Researcher: How does a binder grip helices where acidic side chains sit among small alanines and exposed leucine, offering both charge and shallow greasy patches? The target is an ABM domain-containing protein from Actinomycetes, and the binder is a nanobody, numbered sequentially along its chain.

Target: MSTSQQIRGTARITIHEGRLEEFRRLAARCVEIVRAEEPGTLEYAFYLDADGTHWLVHERYRDSAAGLEHMDNIGALMEELSQVCTMTGEVCGTPSPELRAALEAGGVTVYEPADSAW

Starting nanobody: QVQLVESGGGLVQPGGSLRLSCAASGITSNRYISGWYRQAPGKQRELVARSFFSSITEYADSVKGRFTISRDNDKSTVYLQMNSLKPEDTAVYYCNILLIDFADNTSTESWGQGTQVTVSS

Co-folded model of the target and the binder:
């Protein structure tokens, strides 16, 4: 029942040459904000490849309002991050009209749930 | 109770500029989505510009590069800077604020009364 409202996201990050330490600093600030202020963010996990050039961020939000809260909280940091990396993303779920509009305006592709089977 | 008052509309020549203001009263936080919509006679209301909090903005294709949405949180005011105006921009412009309460997943939408923009020679 509770998972039907969840919003799952993946960000794909390519670090600009020479900017890894600055990226790590900014990412740590994002993690601190999520930890301190976002009870509705259920997953916020960073993964990296062998040389630290490509990263993935897995995100899971309890609902669309939690996703919007995250966007509000980190907006200024996302501007700083845009100077040190290139980021693309996808979202899976059924976002509210407001979250969908924000995601599309930000260039994030939304994938709707389909019937699943084993 | 949030109340919105638009100002800054008027008559302007093609190529001119206007700045619309939307003063919000009764607003209790800066955690809102704000936008400008317009309605020309005989047409449906359409989105012109929208700002998701203070970071992501969205513009109608017909106004990209000419209009800029912004806000001043200290004054609880949302703006629309309109440059290089064209006759087809003639419409009543409405301010909209959607205030979001993340704790209980509710929102409150408010609309202004509208301000007329007329672009003609």
């Amino acid at each position: 029942m509770s998972t039907s409202q969840q919003i799952r996201g993946t960000a794909r990050i390519t670090i600009h040459e020479g900017r890894l330490e600055e990226f790590r600093r900014l990412a740590a600030r994002c993690v601190e904000i999520v930890r301190a202020e976002e009870p509705g963010t259920l997953e916020y996990a960073f993964y990296l490849d062998a040389d630290g050039t490509h990263w993935l961020v897995h995100e899971r939000y309890r609902d669309s309002a939690a996703g919007l809260e995250h966007m509000d909280n980190i907006g200024a940091l996302m501007e700083e991050l845009s100077q040190v990396c290139t980021m693309t993303g996808e979202v899976c779920g059924t976002p509210s009209p407001e979250l969908r509009a924000a995601l599309e305006a930000g260039g994030v592709t939304v994938y709707e749930p389909a019937d699943s089977a084993w | 109770q949030v109340q919105l008052v638009e100002s800054g509309g008027g008559l302007v020549q093609p190529g001119g500029s206007l700045r619309l203001s939307c003063a919000a009263s009764g607003i209790t936080s800066n955690r809102y989505i704000s936008g400008w919509y317009r309605q020309a006679p005989g047409k449906q209301r359409e989105l012109v510009a929208r700002s998701f909090f203070s970071s992501i903005t969205e513009y109608a294709d017909s106004v990209k590069g000419r209009f800029t949405i912004s806000r001043d949180n200290d004054k609880s005011t949302v703006y629309l800077q309109m440059n290089s105006l064209k006759p087809e921009d003639t419409a009543v412009y409405y301010c909209n604020i959607l205030l979001i309460d993340f704790a209980d997943n509710t929102s409150t939408e408010s609309w202004g009364q509208g301000t007329q923009v007329t672009v003609s020679s």

Modeller: All structures and binding effects here come from computation, not measurement. Initially, the nanobody's CDR1 uses Arg31 to form salt bridges with target Glu69 and Asp72. In CDR2, Phe53 lies against target Leu68 and Asp72, while Phe52 and Ile56 cover the alanines of another helix. In CDR3, Phe102 rests on target Ala65, Leu68 and Glu69.

Researcher: What happens in the first round, with F53L and F102N?

Modeller: Predicted affinity falls sharply, so the starting design stays. Both nanobody rings lay against target Leu68, and without them no reliable bound pose emerges. Losing that nonpolar cover is a plausible cause, though neither mutation can be blamed alone.

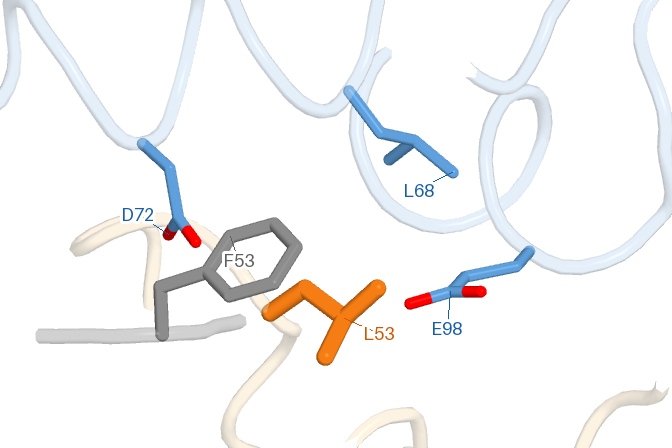
F53L is shown near target Leu68, Asp72 and Glu98, with the old side chain gray, the new one orange and target residues blue. Only one of the repeated predictions is pictured each time, with dashes for its possible hydrogen bonds; only those that persist from model to model count as bonds in the text.

Researcher: What about I56L with F102H?

Modeller: Again predicted affinity falls steeply, and the pair is dropped. Nanobody Ile56 touched target Ala105, and Phe102 covered a partly greasy patch. Histidine keeps a ring there but is more polar, which may suit it poorly. The pose is too uncertain to show new contacts.

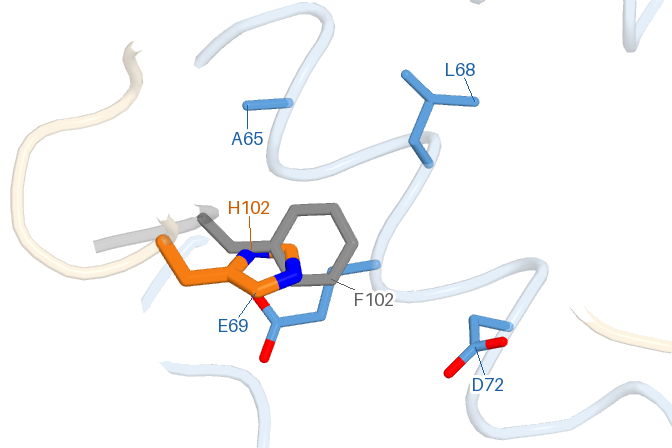
F102H is shown with target Ala65, Leu68, Glu69 and Asp72.

Researcher: And I56L with F102V?

Modeller: Predicted affinity rises, making this the best design so far. Nanobody Leu56 reaches target Ala102 and Gly106 as well as Ala105. Val102 keeps touching target Ala65 and Glu69, gives up Leu68 and gains a backbone hydrogen bond to Arg62. Nanobody Ile100 now meets Leu68, and Arg31 bonds to Glu69's backbone. Only position 102 differs from the previous round, so valine is clearly favored over histidine, but the gain over the start belongs to the pair.

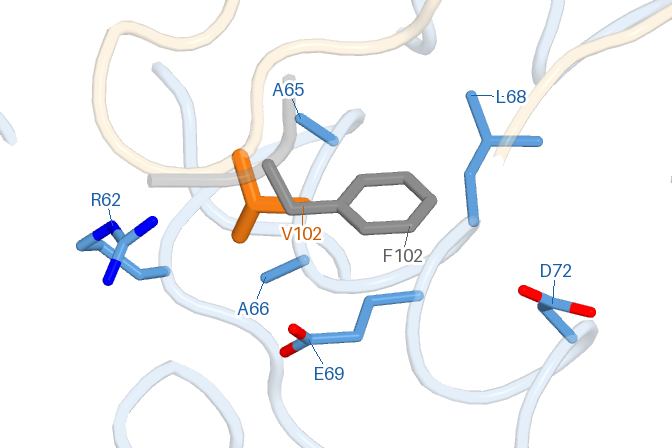
F102V is shown with target Arg62, Ala65, Leu68 and Glu69.

Researcher: From that design, what does V102Y do?

Modeller: It makes predicted affinity fall, so valine stays. Tyrosine reaches target Leu68 and hydrogen-bonds to Asp72, but the backbone bond to Arg62 disappears. Nanobody Arg31 also loses its backbone bond and packing with Glu69, and Ile100 leaves Leu68. The bulky ring seems to win its contacts at its neighbors' expense.

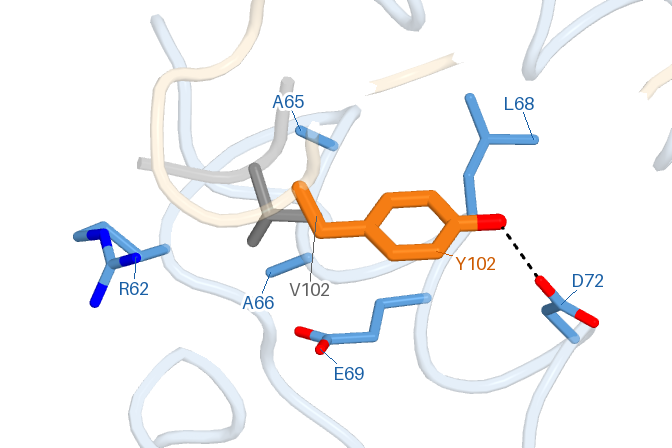
V102Y is shown with target Arg62, Leu68, Glu69 and Asp72.

Researcher: How do N30D and L98T fare together?

Modeller: Predicted affinity rises, and both carry forward. Nanobody position 30, in CDR1, has no stable target contact before or after. In CDR3, Thr98 lies against the target's Glu98, just as leucine did. A smaller, polar side chain might suit that acidic neighbor, but the contacts neither explain the gain nor separate the mutations.

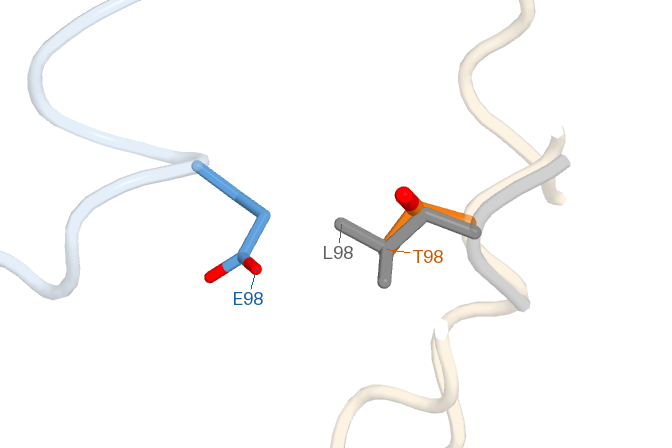
L98T is shown beside the target's Glu98.

Researcher: What about S55T, in CDR2?

Modeller: Here predicted affinity rises, and Thr55 joins the best design so far. Serine touched target Glu79, whereas threonine sits against Gly75. Glycine leaves the helix backbone exposed, so threonine's extra methyl group may find a close fit there.

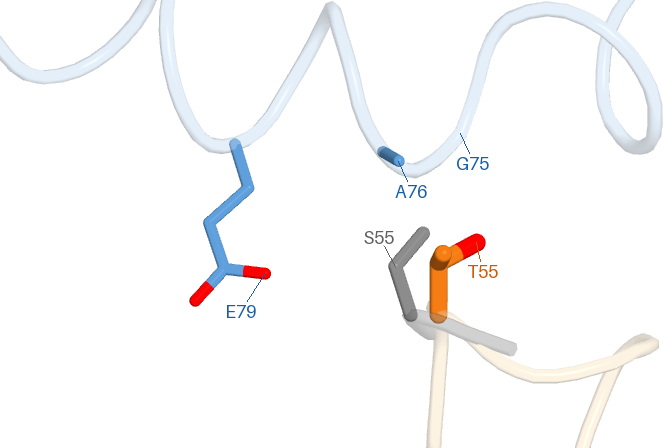
S55T is shown with target Gly75, Ala76 and Glu79.

Researcher: What follows from F52L and F53N?

Modeller: A large fall in predicted affinity, and neither is kept. Nanobody Phe52 covered target Ala101, Ala102 and Ala105, while Phe53 lay on Leu68 and Asp72. The variant has no convincing pose. Broad rings probably cover these shallow surfaces better than leucine and polar asparagine, though their separate contributions are unknown.

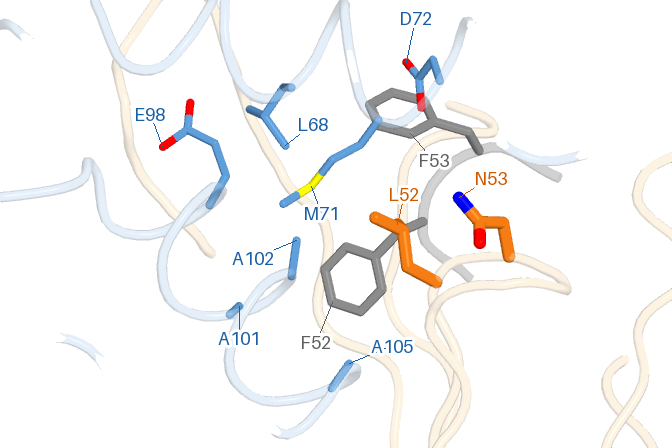
F52L and F53N are shown with target Leu68, Asp72, Ala101, Ala102 and Ala105.

Researcher: And D101N, in CDR3?

Modeller: Predicted affinity rises, so Asn101 is retained. Either side chain only grazes target Ala65, so direct contacts do not explain it. Removing a negative charge near an acidic surface may ease repulsion, but that is an inference.

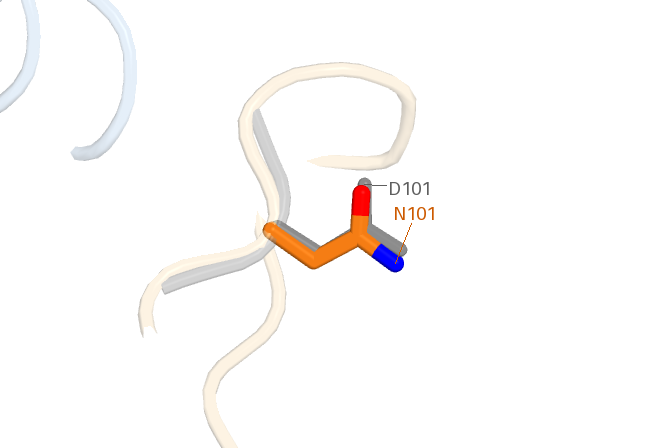
D101N is shown, with no target residue close enough to be drawn.

Researcher: What does S107R do in the same loop?

Modeller: Predicted affinity falls a long way, and serine stays. Nanobody Ser107 hydrogen-bonds to target Glu98, whereas the arginine variant yields no trustworthy pose. Although opposite charges attract, arginine may simply be too long for a spot where a small hydroxyl fits.

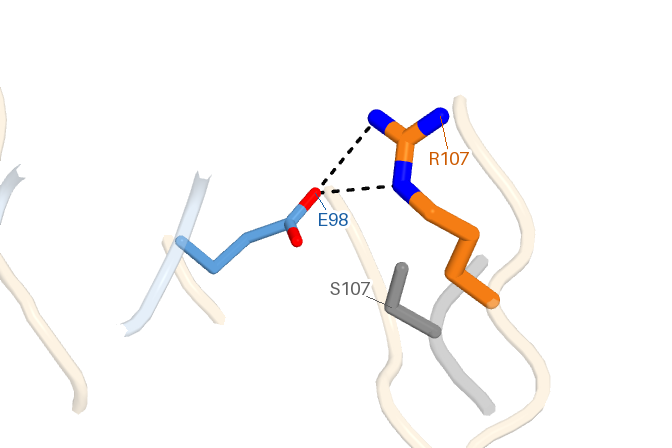
S107R is shown beside target Glu98.

Researcher: How about R31M with N105L?

Modeller: The pair brings a steep fall in predicted affinity and is discarded. Nanobody Arg31 made salt bridges with target Glu69 and Asp72 and a hydrogen bond to Asn73. Nanobody Asn105 touched target Asp63 and bonded to Ala65's backbone. Nonpolar side chains cannot supply those bonds, which may be why no dependable pose remains, but either mutation could be responsible.

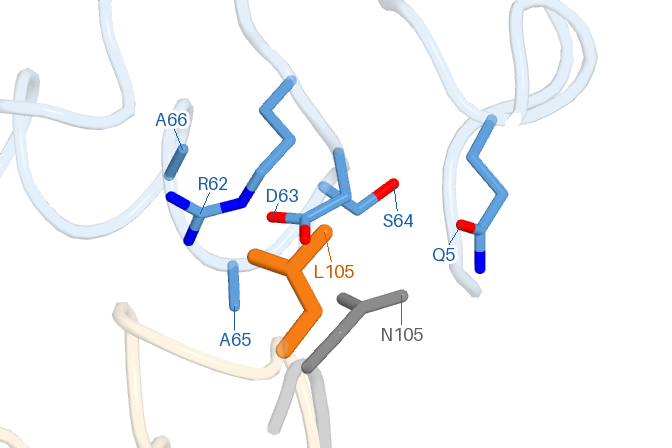
N105L is shown laid onto the earlier design's pose, near target Asp63, Ser64 and Ala65.

Researcher: What happens with T55Y?

Modeller: Predicted affinity is essentially unchanged, so threonine remains. Tyrosine keeps the contact with target Gly75 and extends to Ala76. There appears to be room for a ring, but the added contact brings no clear benefit.

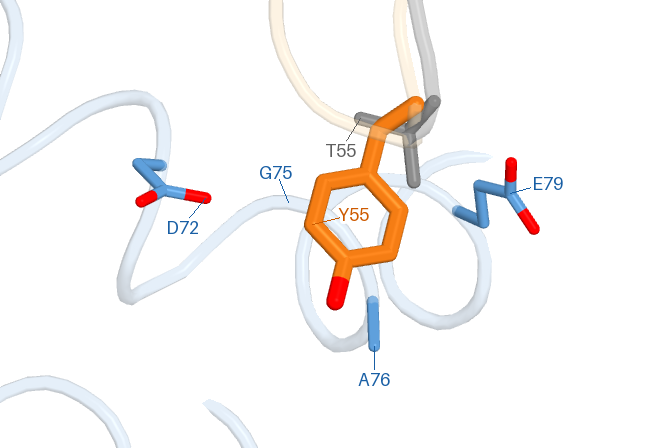
T55Y is shown with target Asp72, Gly75, Ala76 and Glu79.

Researcher: And R31N together with T55S?

Modeller: Predicted affinity falls heavily, leaving the best design so far as it was. Short, neutral Asn31 only brushes target Leu68, Glu69 and Asp72, with arginine's salt bridges and hydrogen bonds gone. Ser55 shifts from target Gly75 back to Glu79, and nanobody Glu58 loses target Ala105. Losing arginine probably matters greatly, but serine was already less favorable than threonine, so both may contribute.

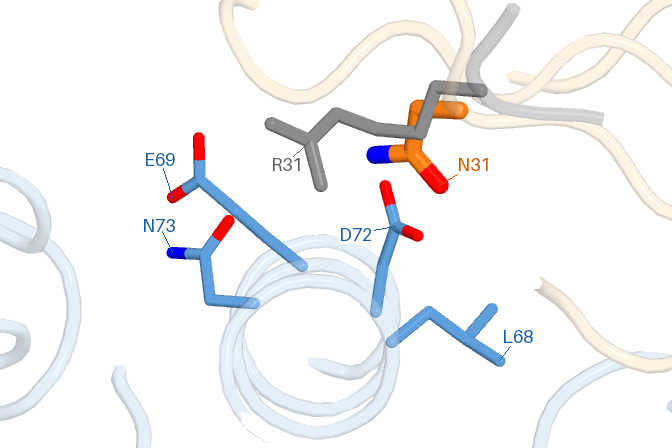
R31N is shown with target Leu68, Glu69, Asp72 and Asn73.

Researcher: What comes of T98I and V102F?

Modeller: Predicted affinity falls, and both are set aside. Nanobody Ile98 touches target Glu98 as threonine did. Phe102 regains target Leu68 but loses the backbone bond to Arg62, while nanobody Arg31 loses its bond to Glu69's backbone and its packing against Asp72. This echoes tyrosine at 102 and suggests that rings there disturb nearby contacts, although isoleucine may share the cost.

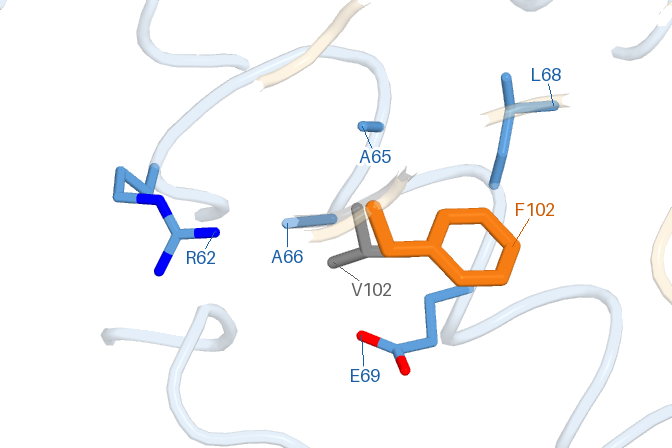
V102F is shown with target Arg62, Ala65, Leu68 and Glu69.

Researcher: What about L56H?

Modeller: With histidine, predicted affinity falls sharply, so leucine stays. Nanobody Leu56 lay across target Ala102, Ala105 and Gly106, and the variant cannot be placed with confidence. That small-residue patch offers little side-chain hydrogen bonding, so it plausibly prefers an aliphatic group to a polar ring.

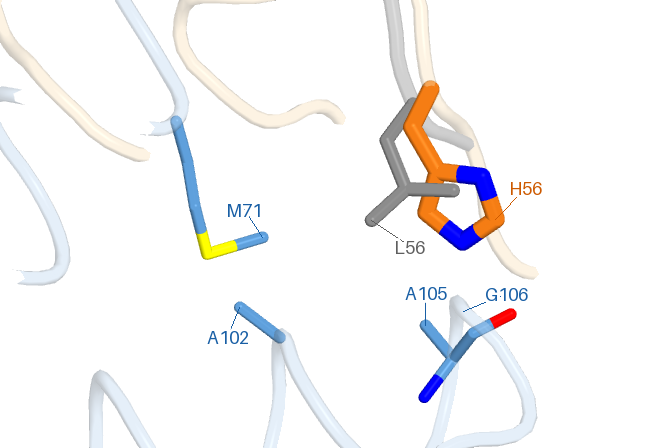
L56H is shown laid onto the earlier design's pose, near target Met71, Ala102, Ala105 and Gly106.

Researcher: And V102P?

Modeller: The fall in predicted affinity is large, and valine is kept. Nanobody Val102 combined contact with target Ala65 and Glu69 with a backbone bond to Arg62, whereas proline gives no reliable pose. Proline is similarly compact, but it constrains the backbone and lacks an amide hydrogen, so it may disrupt the loop's fit.

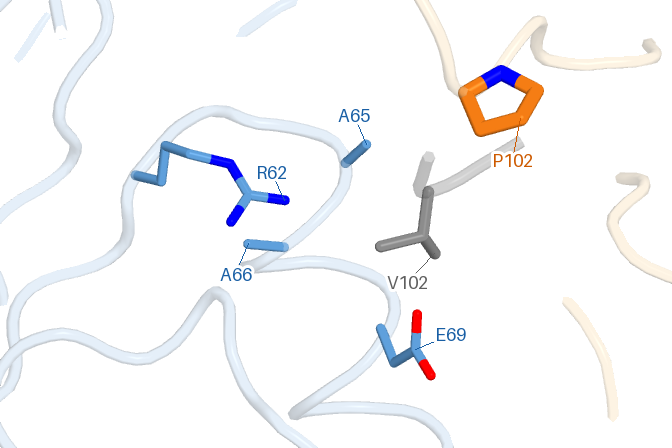
V102P is shown with target Arg62, Ala65, Ala66 and Glu69.

Researcher: How does T55Y fare alongside I100V?

Modeller: Predicted affinity holds about level, and neither is adopted. Tyr55 again adds target Ala76 to Gly75. In CDR3, Val100 keeps target Ala65 and Leu68 but no longer reaches Glu98. Since T55Y alone made little difference, that extra reach of isoleucine seems dispensable.

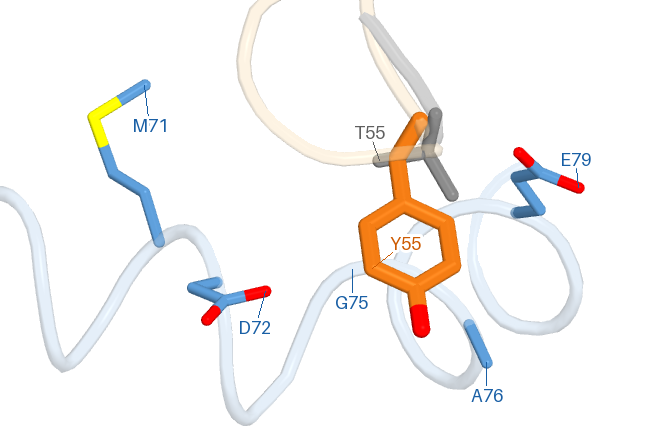
T55Y is shown with target Met71, Asp72, Gly75, Ala76 and Glu79.

Researcher: Which design comes out best overall?

Modeller: The one carrying N30D, S55T, I56L, L98T, D101N and F102V. Its predicted affinity is far above the start's, and its interface is modelled with confidence.

Final nanobody: QVQLVESGGGLVQPGGSLRLSCAASGITSDRYISGWYRQAPGKQRELVARSFFSTLTEYADSVKGRFTISRDNDKSTVYLQMNSLKPEDTAVYYCNITLINVADNTSTESWGQGTQVTVSS

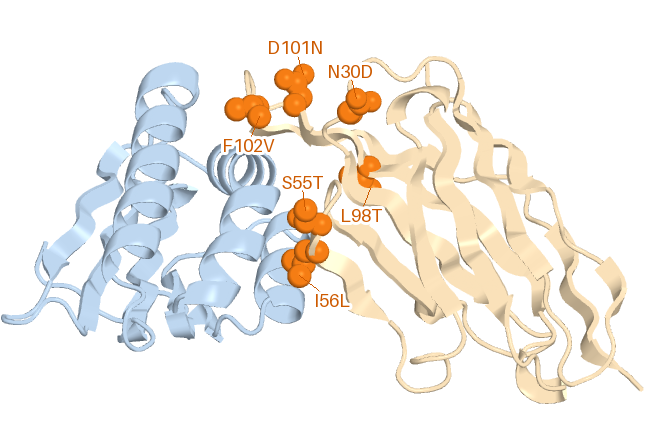
The whole final complex is shown with the target pale blue, the binder pale orange and the side chains that differ from the start as orange spheres.

Researcher: So what does this target want from a binder?

Modeller: The predictions favor a long, positive side chain at nanobody position 31, facing target Glu69 and Asp72, with nonpolar cover nearby. That means Phe53 on target Leu68, and Phe52 and aliphatic Leu56 on the alanine-rich helix. Arg31 and those rings were only replaced in paired mutations, so their individual importance is inferred.

In CDR3, the predictions favor compact Val102 with its backbone bond to target Arg62, isoleucine or valine at 100, and neutral Asn101. Small polar residues fit around it: Ser107 and Thr98 by target Glu98, and Asn105 by Ala65, though the evidence for the last two comes from pairs. Position 55 accepts threonine or tyrosine, with serine less favored.

They disfavor aromatic rings or proline at 102, histidine at 56, arginine at 107 and stripping away the polar bonds at 31 and 105. On this surface, a charge or a larger side chain appears useful only where it fits without costing the neighboring contacts.